Binding the sheet and helix of a DUF3870 domain

A binder that lies across a β-sheet must cover hydrophobic side chains while finding partners for the hydroxyls and backbone groups among them. The DUF3870 domain-containing protein from Clostridia poses this problem at a site bordered by a helix bearing both charged and aromatic residues.

Target sequence: MGKVHDLTGVQILNYDKNTIYVTGLAKTSKTDPISDIFSTFFVGVMVNSTDNKIIDFTCNTVSQKTSSFIESIIVGYNLLEDMDEIVSQIERRFLGTAQKALIVALKDAQNKYKMFKESGISS

Starting minibinder, 67 residues: SWIEEALELALELAEENGGDPEYVIQLFGSLYREVADDEELREEVEEAFEEVSEKIQELQKKRLENQ

Predicted complex (target, then binder):
């Protein structure tokens, strides 16, 4: 899977037929004891349905560098089997106020992907 | 309403792009930033996002069933 950026920064994506998109959503303001600031992540995770590996990531950040950094952490991991390691890498490498929201959004995406696989795999 | 119209447009564009999430994520991120100070509108945008996500999953199931 290759990505090509044009002059506007828009990615041109070429995904194979086994690619599955899943979404995740996280709200964090109700659980934070200090902050009225509401931070919501909308994430999109592209997964190869034959091996369950993450092949791409996008999120609703205003910084493309932040989105690209998160992508660099998680691409290649198995969304079903590797969540503990994904969380560990994020905790070590993605420092800041949005860290918890990212983790919650990724777990939400995992759950949606798990539901998709269960609905489509029954014997 | 304008949120419902944006939802319909997002679904049409997702179908045209084979369920590619980038437009959907960017559209809903923009909508959320526009309404971030209004709790009721924030909730509407979040609910619409989940609705779009469910529709995209249905489209993806159809695509895979036809392989």
């Amino acid at each position: 899977m290759g990505k090509v950026h044009d002059l506007t920064g828009v990615q041109i994506l070429n995904y194979d037929k086994n690619t599955i998109y899943v979404t995740g959503l996280a709200k964090t303001s109700k659980t934070d004891p200090i902050s009225d600031i509401f931070s919501t992540f909308f994430v999109g995770v592209m997964v190869n349905s034959t091996d369950n590996k993450i092949i791409d990531f996008t999120c609703n950040t205003v910084s493309q560098k932040t989105s690209s950094f998160i992508e660099s952490i998680i691409v290649g991991y198995n969304l079903l089997e590797d969540m503990d390691e994904i969380v560990s890498q994020i905790e070590r490498r993605f420092l800041g106020t949005a860290q918890k929201a990212l983790i919650v959004a990724l777990k939400d995406a995992q759950n949606k992907y798990k539901m998709f696989k269960e609905s489509g795999i029954s014997s | 309403s304008w949120i419902e119209e944006a939802l319909e447009l997002a679904l049409e564009l997702a179908e045209e792009n084979g369920g590619d999430p980038e437009y959907v994520i960017q559209l809903f991120g923009s909508l959320y930033r526009e309404v971030a100070d209004d709790e009721e509108l924030r909730e509407e945008v979040e609910e619409a996002f989940e609705e779009v996500s469910e529709k995209i999953q249905e489209l993806q199931k159809k695509r895979l069933e036809n392989q």

The binder's second helix crosses the target's strands near Phe42 and Cys59. Its third runs past the target's Leu25, Thr23 and Tyr21 and meets the target helix at Lys112 and Phe116. All structures and outcomes here are computed predictions, with no measured affinity behind them. Each round makes substitutions in the baseline, the best binder so far.

1. Swapping in histidine in place of Glu22 and methionine in place of Tyr32 is predicted to give a far stronger binder. Both lie in the second helix. Glu22 has no lasting partner, whereas histidine hydrogen-bonds to target Thr58. Methionine gives up the tyrosine's hydrogen bond to target Thr40, but its flexible chain still rests against that residue and Phe42. Either change may supply the gain, and both enter the baseline.

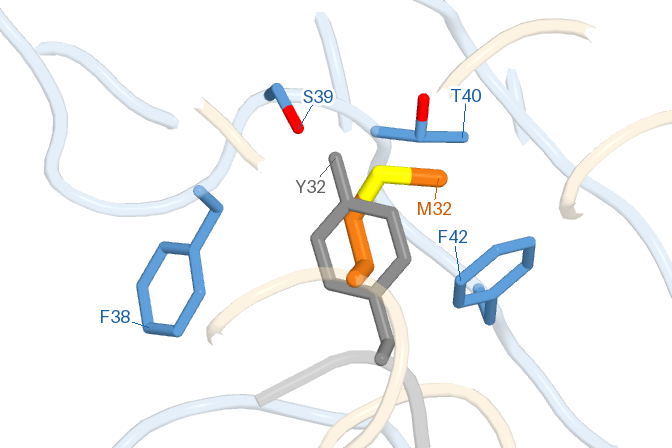
Methionine in place of Tyr32 near target Thr40 and Phe42, with the old side chain gray, the new one orange and target residues blue. These views use one predicted model apiece and draw its polar contacts as dashes; the discussion ignores those that don't recur across predictions.

2. Asparagine in place of Asp20 may render the binder more potent than the baseline, by prediction. This loop residue lies against target Tyr21 in either form. The amide removes a negative charge with little change of shape, but the contacts do not explain the gain. Asn20 is carried forward.

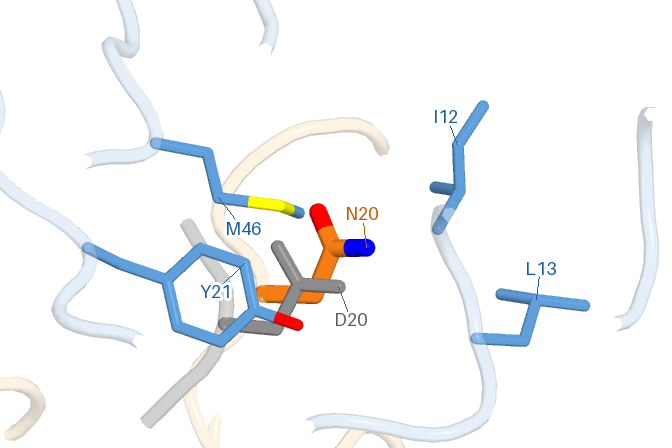
Asparagine in place of Asp20, with target Ile12, Tyr21 and Met46.

3. The variant with alanine in place of Gln60, proline in place of Arg63 and arginine in place of Leu64 performs far worse than the baseline in the prediction. No reliable bound arrangement emerges. The original third-helix residues hydrogen-bond to the target backbone at Lys17, Thr19 and Tyr21 and cover target Phe116. Removing those side chains, and straining the helix with proline, could each contribute. The baseline stands.

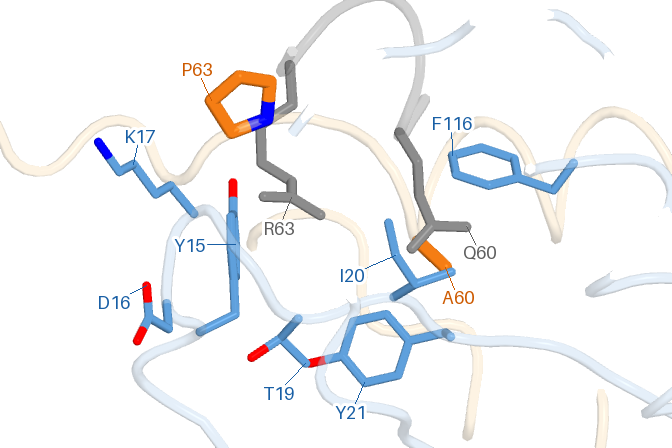
Alanine in place of Gln60 and proline in place of Arg63, overlaid on the earlier pose beside target Lys17, Thr19 and Tyr21.

4. For valine in place of Ile25, lysine in place of Ala36 and asparagine in place of Gln60, the computed verdict is a probable gain in affinity. Valine keeps the second helix against target Phe42, Val43, Cys59 and Asn60, while loop position 36 remains unengaged. The shorter amide at binder position 60 stops packing against target Tyr21 but still bonds to its backbone. Binder Pro21 shifts from target Thr23 to Gly44, Ile56 meets target Tyr21, and Gln57 bonds to the backbone of target Lys112, although Arg63 releases target Lys17. Smaller side chains may let the helices settle differently. All three substitutions are kept.

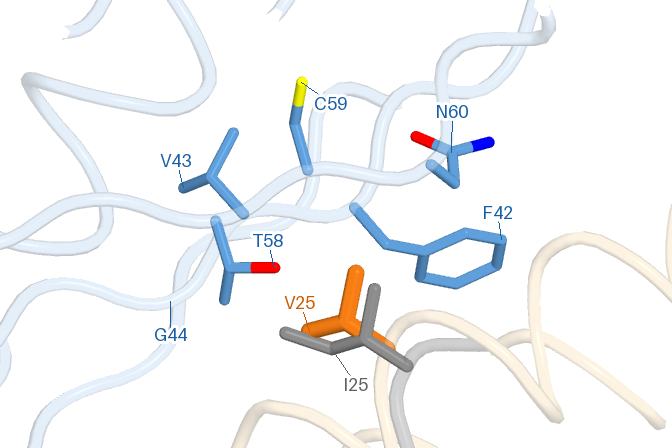
Valine in place of Ile25, with target Phe42, Val43, Cys59 and Asn60.

5. In comparison to the baseline, the binder carrying methionine in place of Gln57 shows essentially no change in predicted affinity. This third-helix position trades its bond to the backbone of target Lys112 for packing against that residue and Phe116, while binder Lys61 loses its bond to target Ser119. Nonpolar contact may offset the polar losses. Gln57 stays.

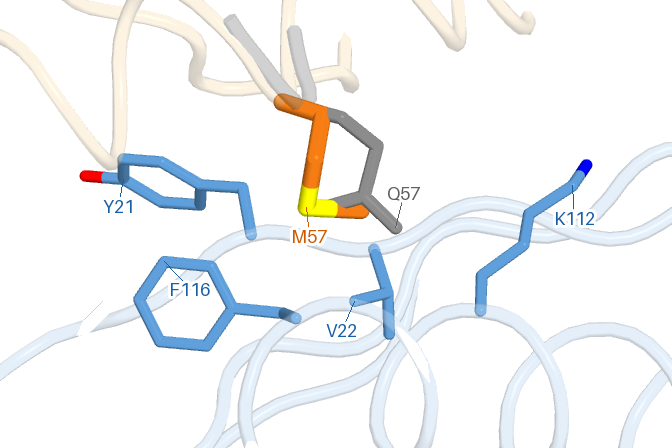
Methionine in place of Gln57, beside target Lys112 and Phe116.

6. Introducing leucine in place of Asn20 and tyrosine in place of Glu50 is expected to leave the binder far weaker. Leucine leaves target Tyr21 for Tyr15, Thr19 and Met46, and nearby binder His22 loses its bond to target Thr58. In the third helix, tyrosine still covers target Leu25 but cannot reproduce the salt bridge to Lys112. Either disturbance could be costly, and neither substitution is kept.

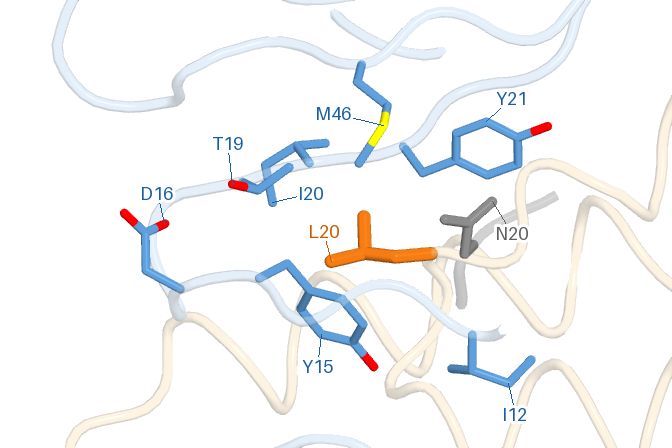
Leucine in place of Asn20, with target Tyr15, Thr19, Tyr21 and Met46.

7. Phenylalanine in place of Asn20 and lysine in place of Phe49 may render the binder far less potent than the baseline, as modelled. The variant cannot be placed with confidence and is dropped. In the baseline, Phe49 extends from the third helix onto target Thr23, Leu25 and Phe42, a largely nonpolar patch where burying a charge is probably expensive. The bulkier loop residue may add to the loss.

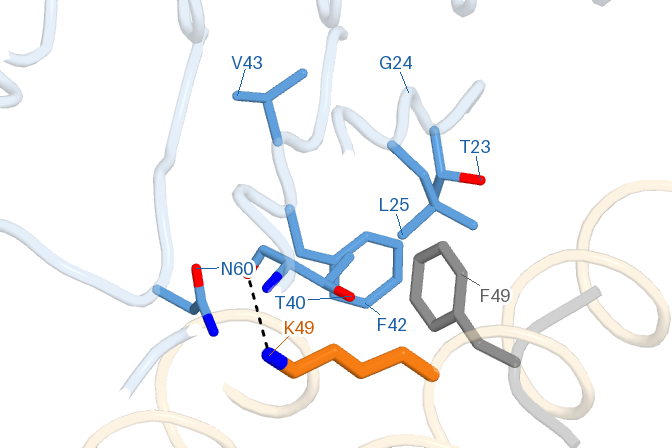
Lysine in place of Phe49, with target Thr23, Leu25 and Phe42.

8. The variant with tryptophan in place of Glu50 and methionine in place of the binder's Asn60 is computed to perform far worse than the baseline. Its position on the target is uncertain. Tryptophan cannot form the salt bridge to target Lys112, nor methionine the hydrogen bond to the backbone of target Tyr21, so lost polar pairing is a plausible cause. Both are discarded.

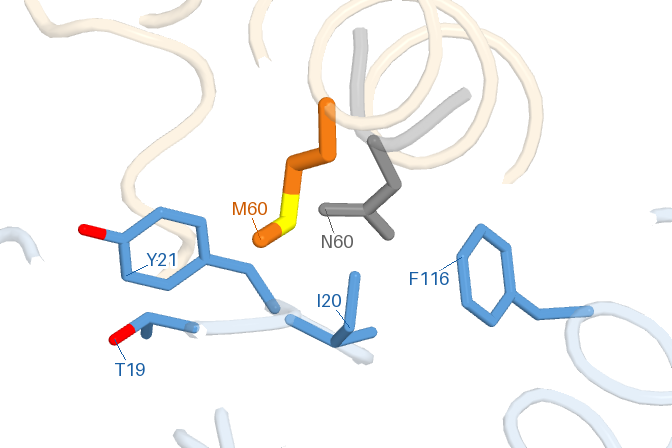
Methionine in place of binder Asn60, overlaid on the earlier pose beside target Ile20, Tyr21 and Phe116.

9. With tyrosine in place of Ser53 and threonine in place of Lys61, the predicted result is probably a large loss in affinity. Serine hydrogen-bonds from the third helix to target Thr23 and Lys112, whereas tyrosine merely leans on the latter. Threonine loses the bond to target Ser119 and only grazes Phe116. Binder Phe49 also parts from target Thr23, suggesting that the new ring may wedge the surfaces apart. The baseline is retained.

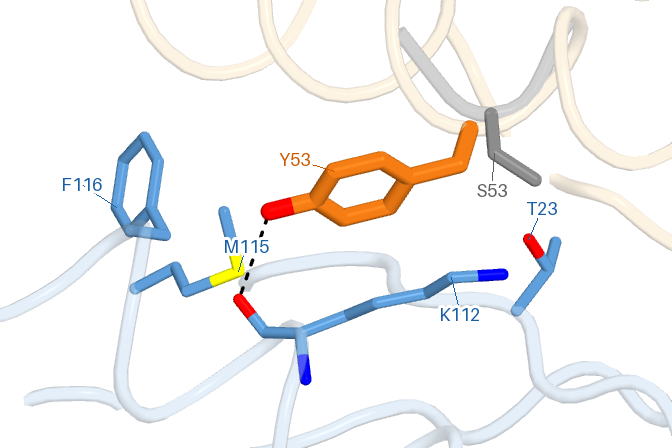
Tyrosine in place of Ser53, with target Thr23 and Lys112.

10. Compared with the baseline, the binder carrying histidine in place of Met32 and serine in place of Glu50 shows a loss of predicted affinity. Histidine preserves the packing against target Thr40 and Phe42 and adds a hydrogen bond to the former. Serine, however, scarcely reaches target Leu25 and forfeits the salt bridge, and binder Lys61 releases target Ser119. These losses may outweigh the new bond. The pair is set aside.

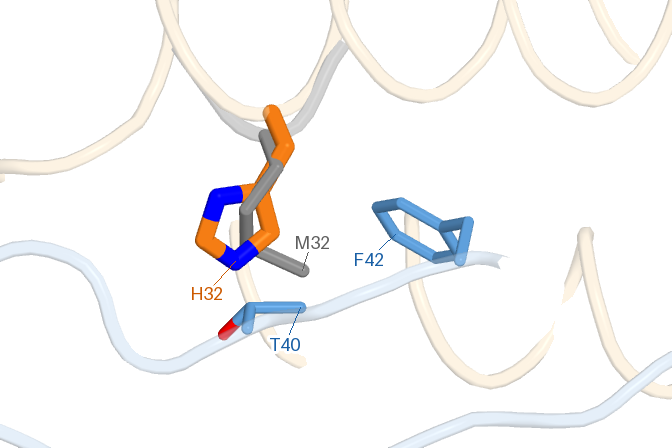
Histidine in place of Met32, beside target Thr40 and Phe42.

11. Putting glutamine in place of Tyr23, valine in place of Gln57 and histidine in place of the binder's Asn60 is predicted to leave it far weaker. Position 23, in the second helix, loses a faint contact with target Ile12. Valine exchanges a backbone hydrogen bond for packing against target Lys112, Met115 and Phe116, while histidine keeps the bond to target Tyr21. The contacts do not readily explain so large a loss. None is adopted.

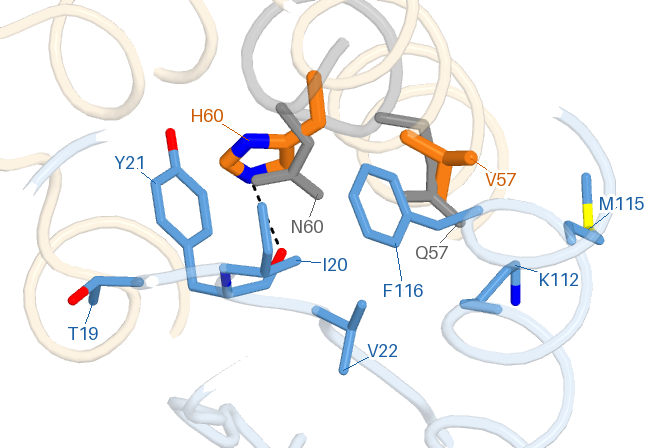
Histidine in place of binder Asn60 and valine in place of Gln57, with target Tyr21, Lys112 and Phe116.

12. Aspartate in place of Glu46, leucine in place of Phe49 and leucine in place of Glu50 may, by computation, render the binder far less potent. No dependable complex is obtained. In the baseline, Glu46 bonds to target Thr40, and all three third-helix residues touch target Leu25. Shortening one acid, removing another and losing the ring probably dismantles this cluster, though the shares cannot be separated. The baseline holds.

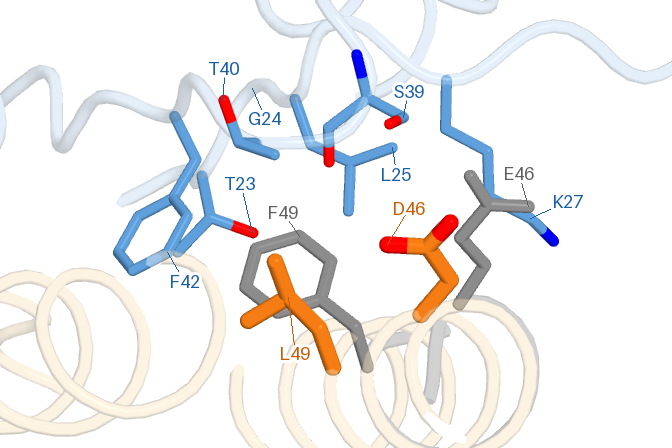
Leucine in place of Phe49 and aspartate in place of Glu46, with target Leu25, Thr40 and Phe42.

13. The variant with threonine in place of Glu50 and alanine in place of Leu64 fares far worse than the baseline as modelled. It finds no well-defined seat and is not kept. Threonine lacks the charge to pair with target Lys112, and alanine is probably too small to cover target Ile20 and Phe116 as leucine does near the end of the third helix.

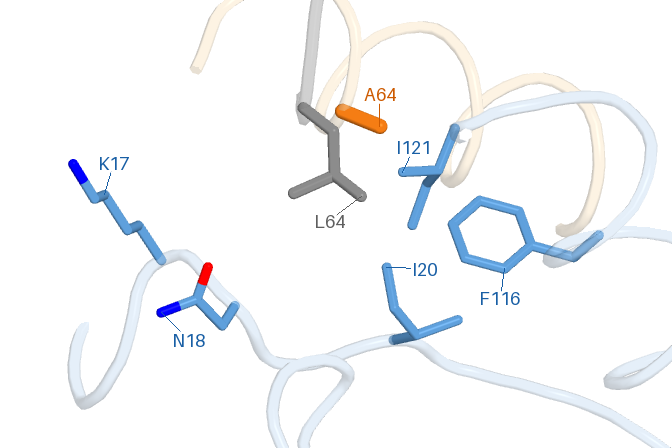
Alanine in place of Leu64, beside target Ile20 and Phe116.

14. For aspartate in place of Gly19, phenylalanine in place of Asn20 and glutamate in place of Phe49, the prediction points to a probable large loss in affinity. The bound geometry is unresolved. A carboxylate seems ill suited to target Leu25 and Phe42, and replacing a flexible glycine may strain the binder loop beside target Tyr21. Because Phe20 recurs from round 7, neither round isolates position 49. Nothing is carried forward.

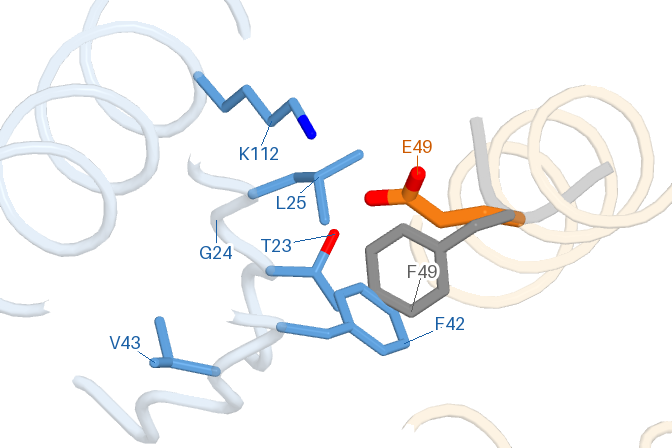
Glutamate in place of Phe49, with target Thr23, Leu25 and Phe42.

15. Relative to the baseline, the binder carrying isoleucine in place of Phe28 and proline in place of Arg33 shows lower computed affinity. Isoleucine still meets target Phe42, though without an aromatic face, and proline loses only a glancing contact with target Val62. Poorer packing or distortion of the second helix could be responsible. Both original residues remain.

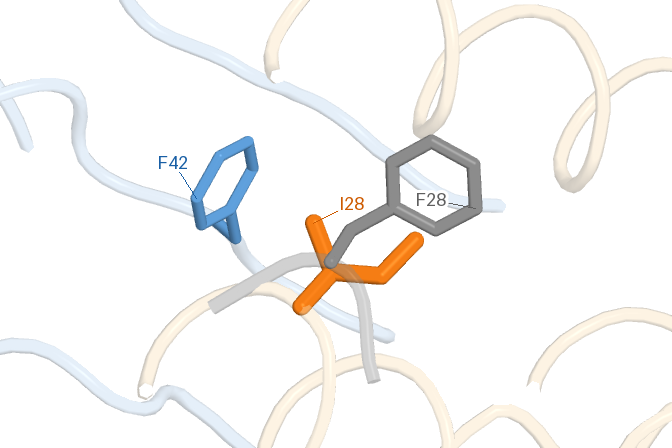
Isoleucine in place of Phe28, beside target Phe42.

16. Swapping in methionine in place of Gly29 and aspartate in place of Gln67 is expected to give a far weaker binder. Its placement is unreliable, and it is discarded. Gly29 brushes target Phe42 and Asn60 from the second helix, where a long side chain may not fit. The terminal Gln67 rests on target Lys17, which an acid might suit, so crowding seems the likelier cause.

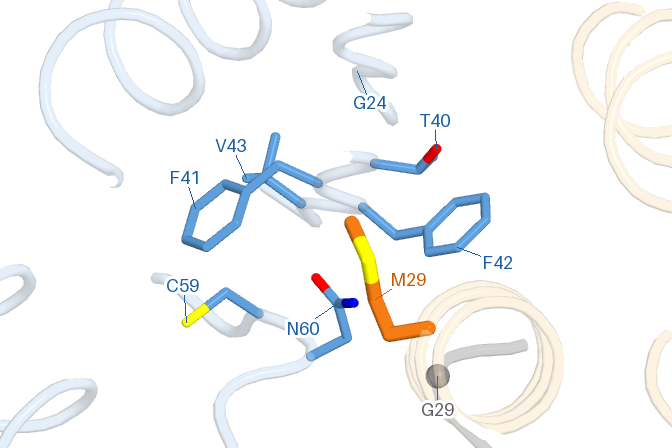
Methionine in place of Gly29, overlaid on the earlier pose near target Phe42 and Asn60.

17. Aspartate in place of Asn20 and methionine in place of Gln57 may leave the binder about as potent as the baseline, by prediction. Aspartate stays against target Tyr21, methionine trades the backbone bond for contact with target Phe116, and binder Lys61 again releases target Ser119. As methionine alone is neutral, the advantage of asparagine in round 2 appears to depend on context. The baseline is unchanged.

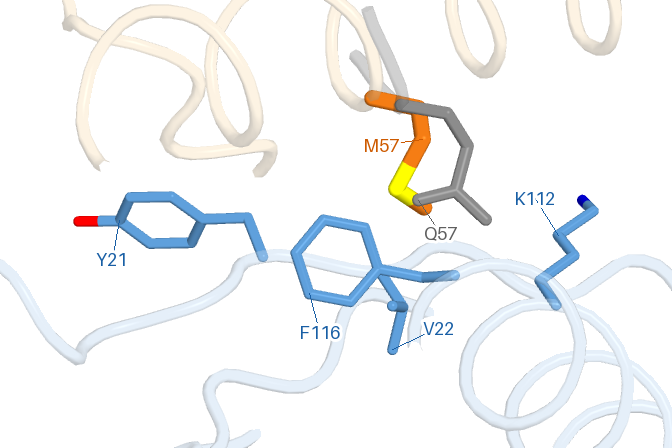
Methionine in place of Gln57, with target Tyr21, Lys112 and Phe116.

18. The variant with phenylalanine in place of Pro21, leucine in place of Val25 and histidine in place of Glu50 is predicted to perform far worse than the baseline. Phenylalanine keeps target Tyr21 but loses Gly44, and leucine shifts from target Cys59 and Asn60 toward Tyr21, Gly44 and Thr58. Binder His22 switches from target Thr58 to Tyr21, while His50 finds no lasting partner. Added bulk may displace the second helix, compounding the loss of the salt bridge. The variant is dropped.

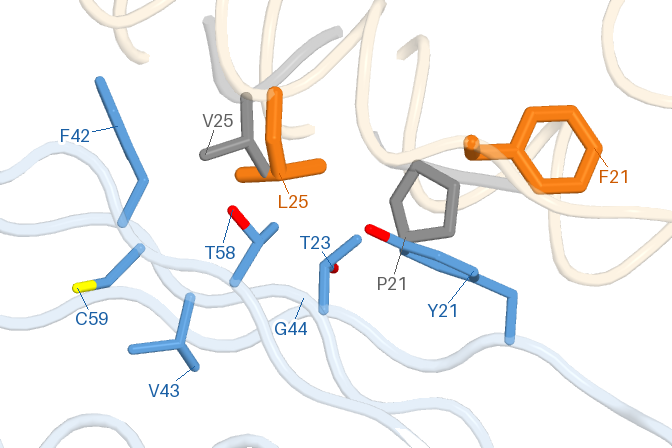
Leucine in place of Val25 and phenylalanine in place of Pro21, with target Tyr21, Phe42, Gly44 and Thr58.

The best design overall comes from round 4 and is predicted to bind far better than the start, with a confidently modelled interface. It carries Asn20, His22, Val25, Met32, Lys36 and Asn60.

Final sequence: SWIEEALELALELAEENGGNPHYVVQLFGSLMREVKDDEELREEVEEAFEEVSEKIQELNKKRLENQ

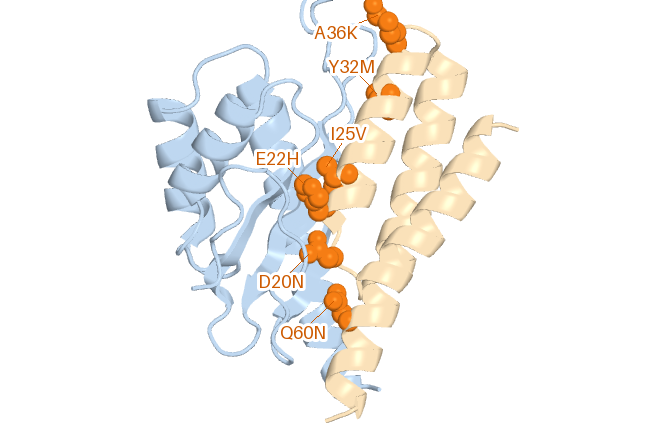
The whole final complex, with the target pale blue, the binder pale orange and side chains that differ from the start as orange spheres.

Along the binder's second helix, the predictions favor compact residues facing the sheet: Pro21, Val25 and Gly29. Phe28 and Met32 supply nonpolar cover for target Phe42, and His22 offers a hydrogen bond to target Thr58. In the preceding loop, a small polar residue at position 20 suits target Tyr21.

Along the third helix, they favor aromatic Phe49 over target Thr23, Leu25 and Phe42, flanked by Glu46 bonding to target Thr40 and Glu50 pairing with target Lys112. Every variant lacking Phe49 or Glu50 fares worse, although neither is ever changed alone. Further on, they favor a small hydroxyl at position 53, a short amide at 60 to meet the target backbone, and Lys61 and Leu64 against target Phe116. Position 57 accepts glutamine or methionine. On evidence from combined substitutions, the features to avoid are charge at position 49, loss of the acid at 50, added bulk at 20, 21, 25, 29, 53 or 60, and new prolines within the helices.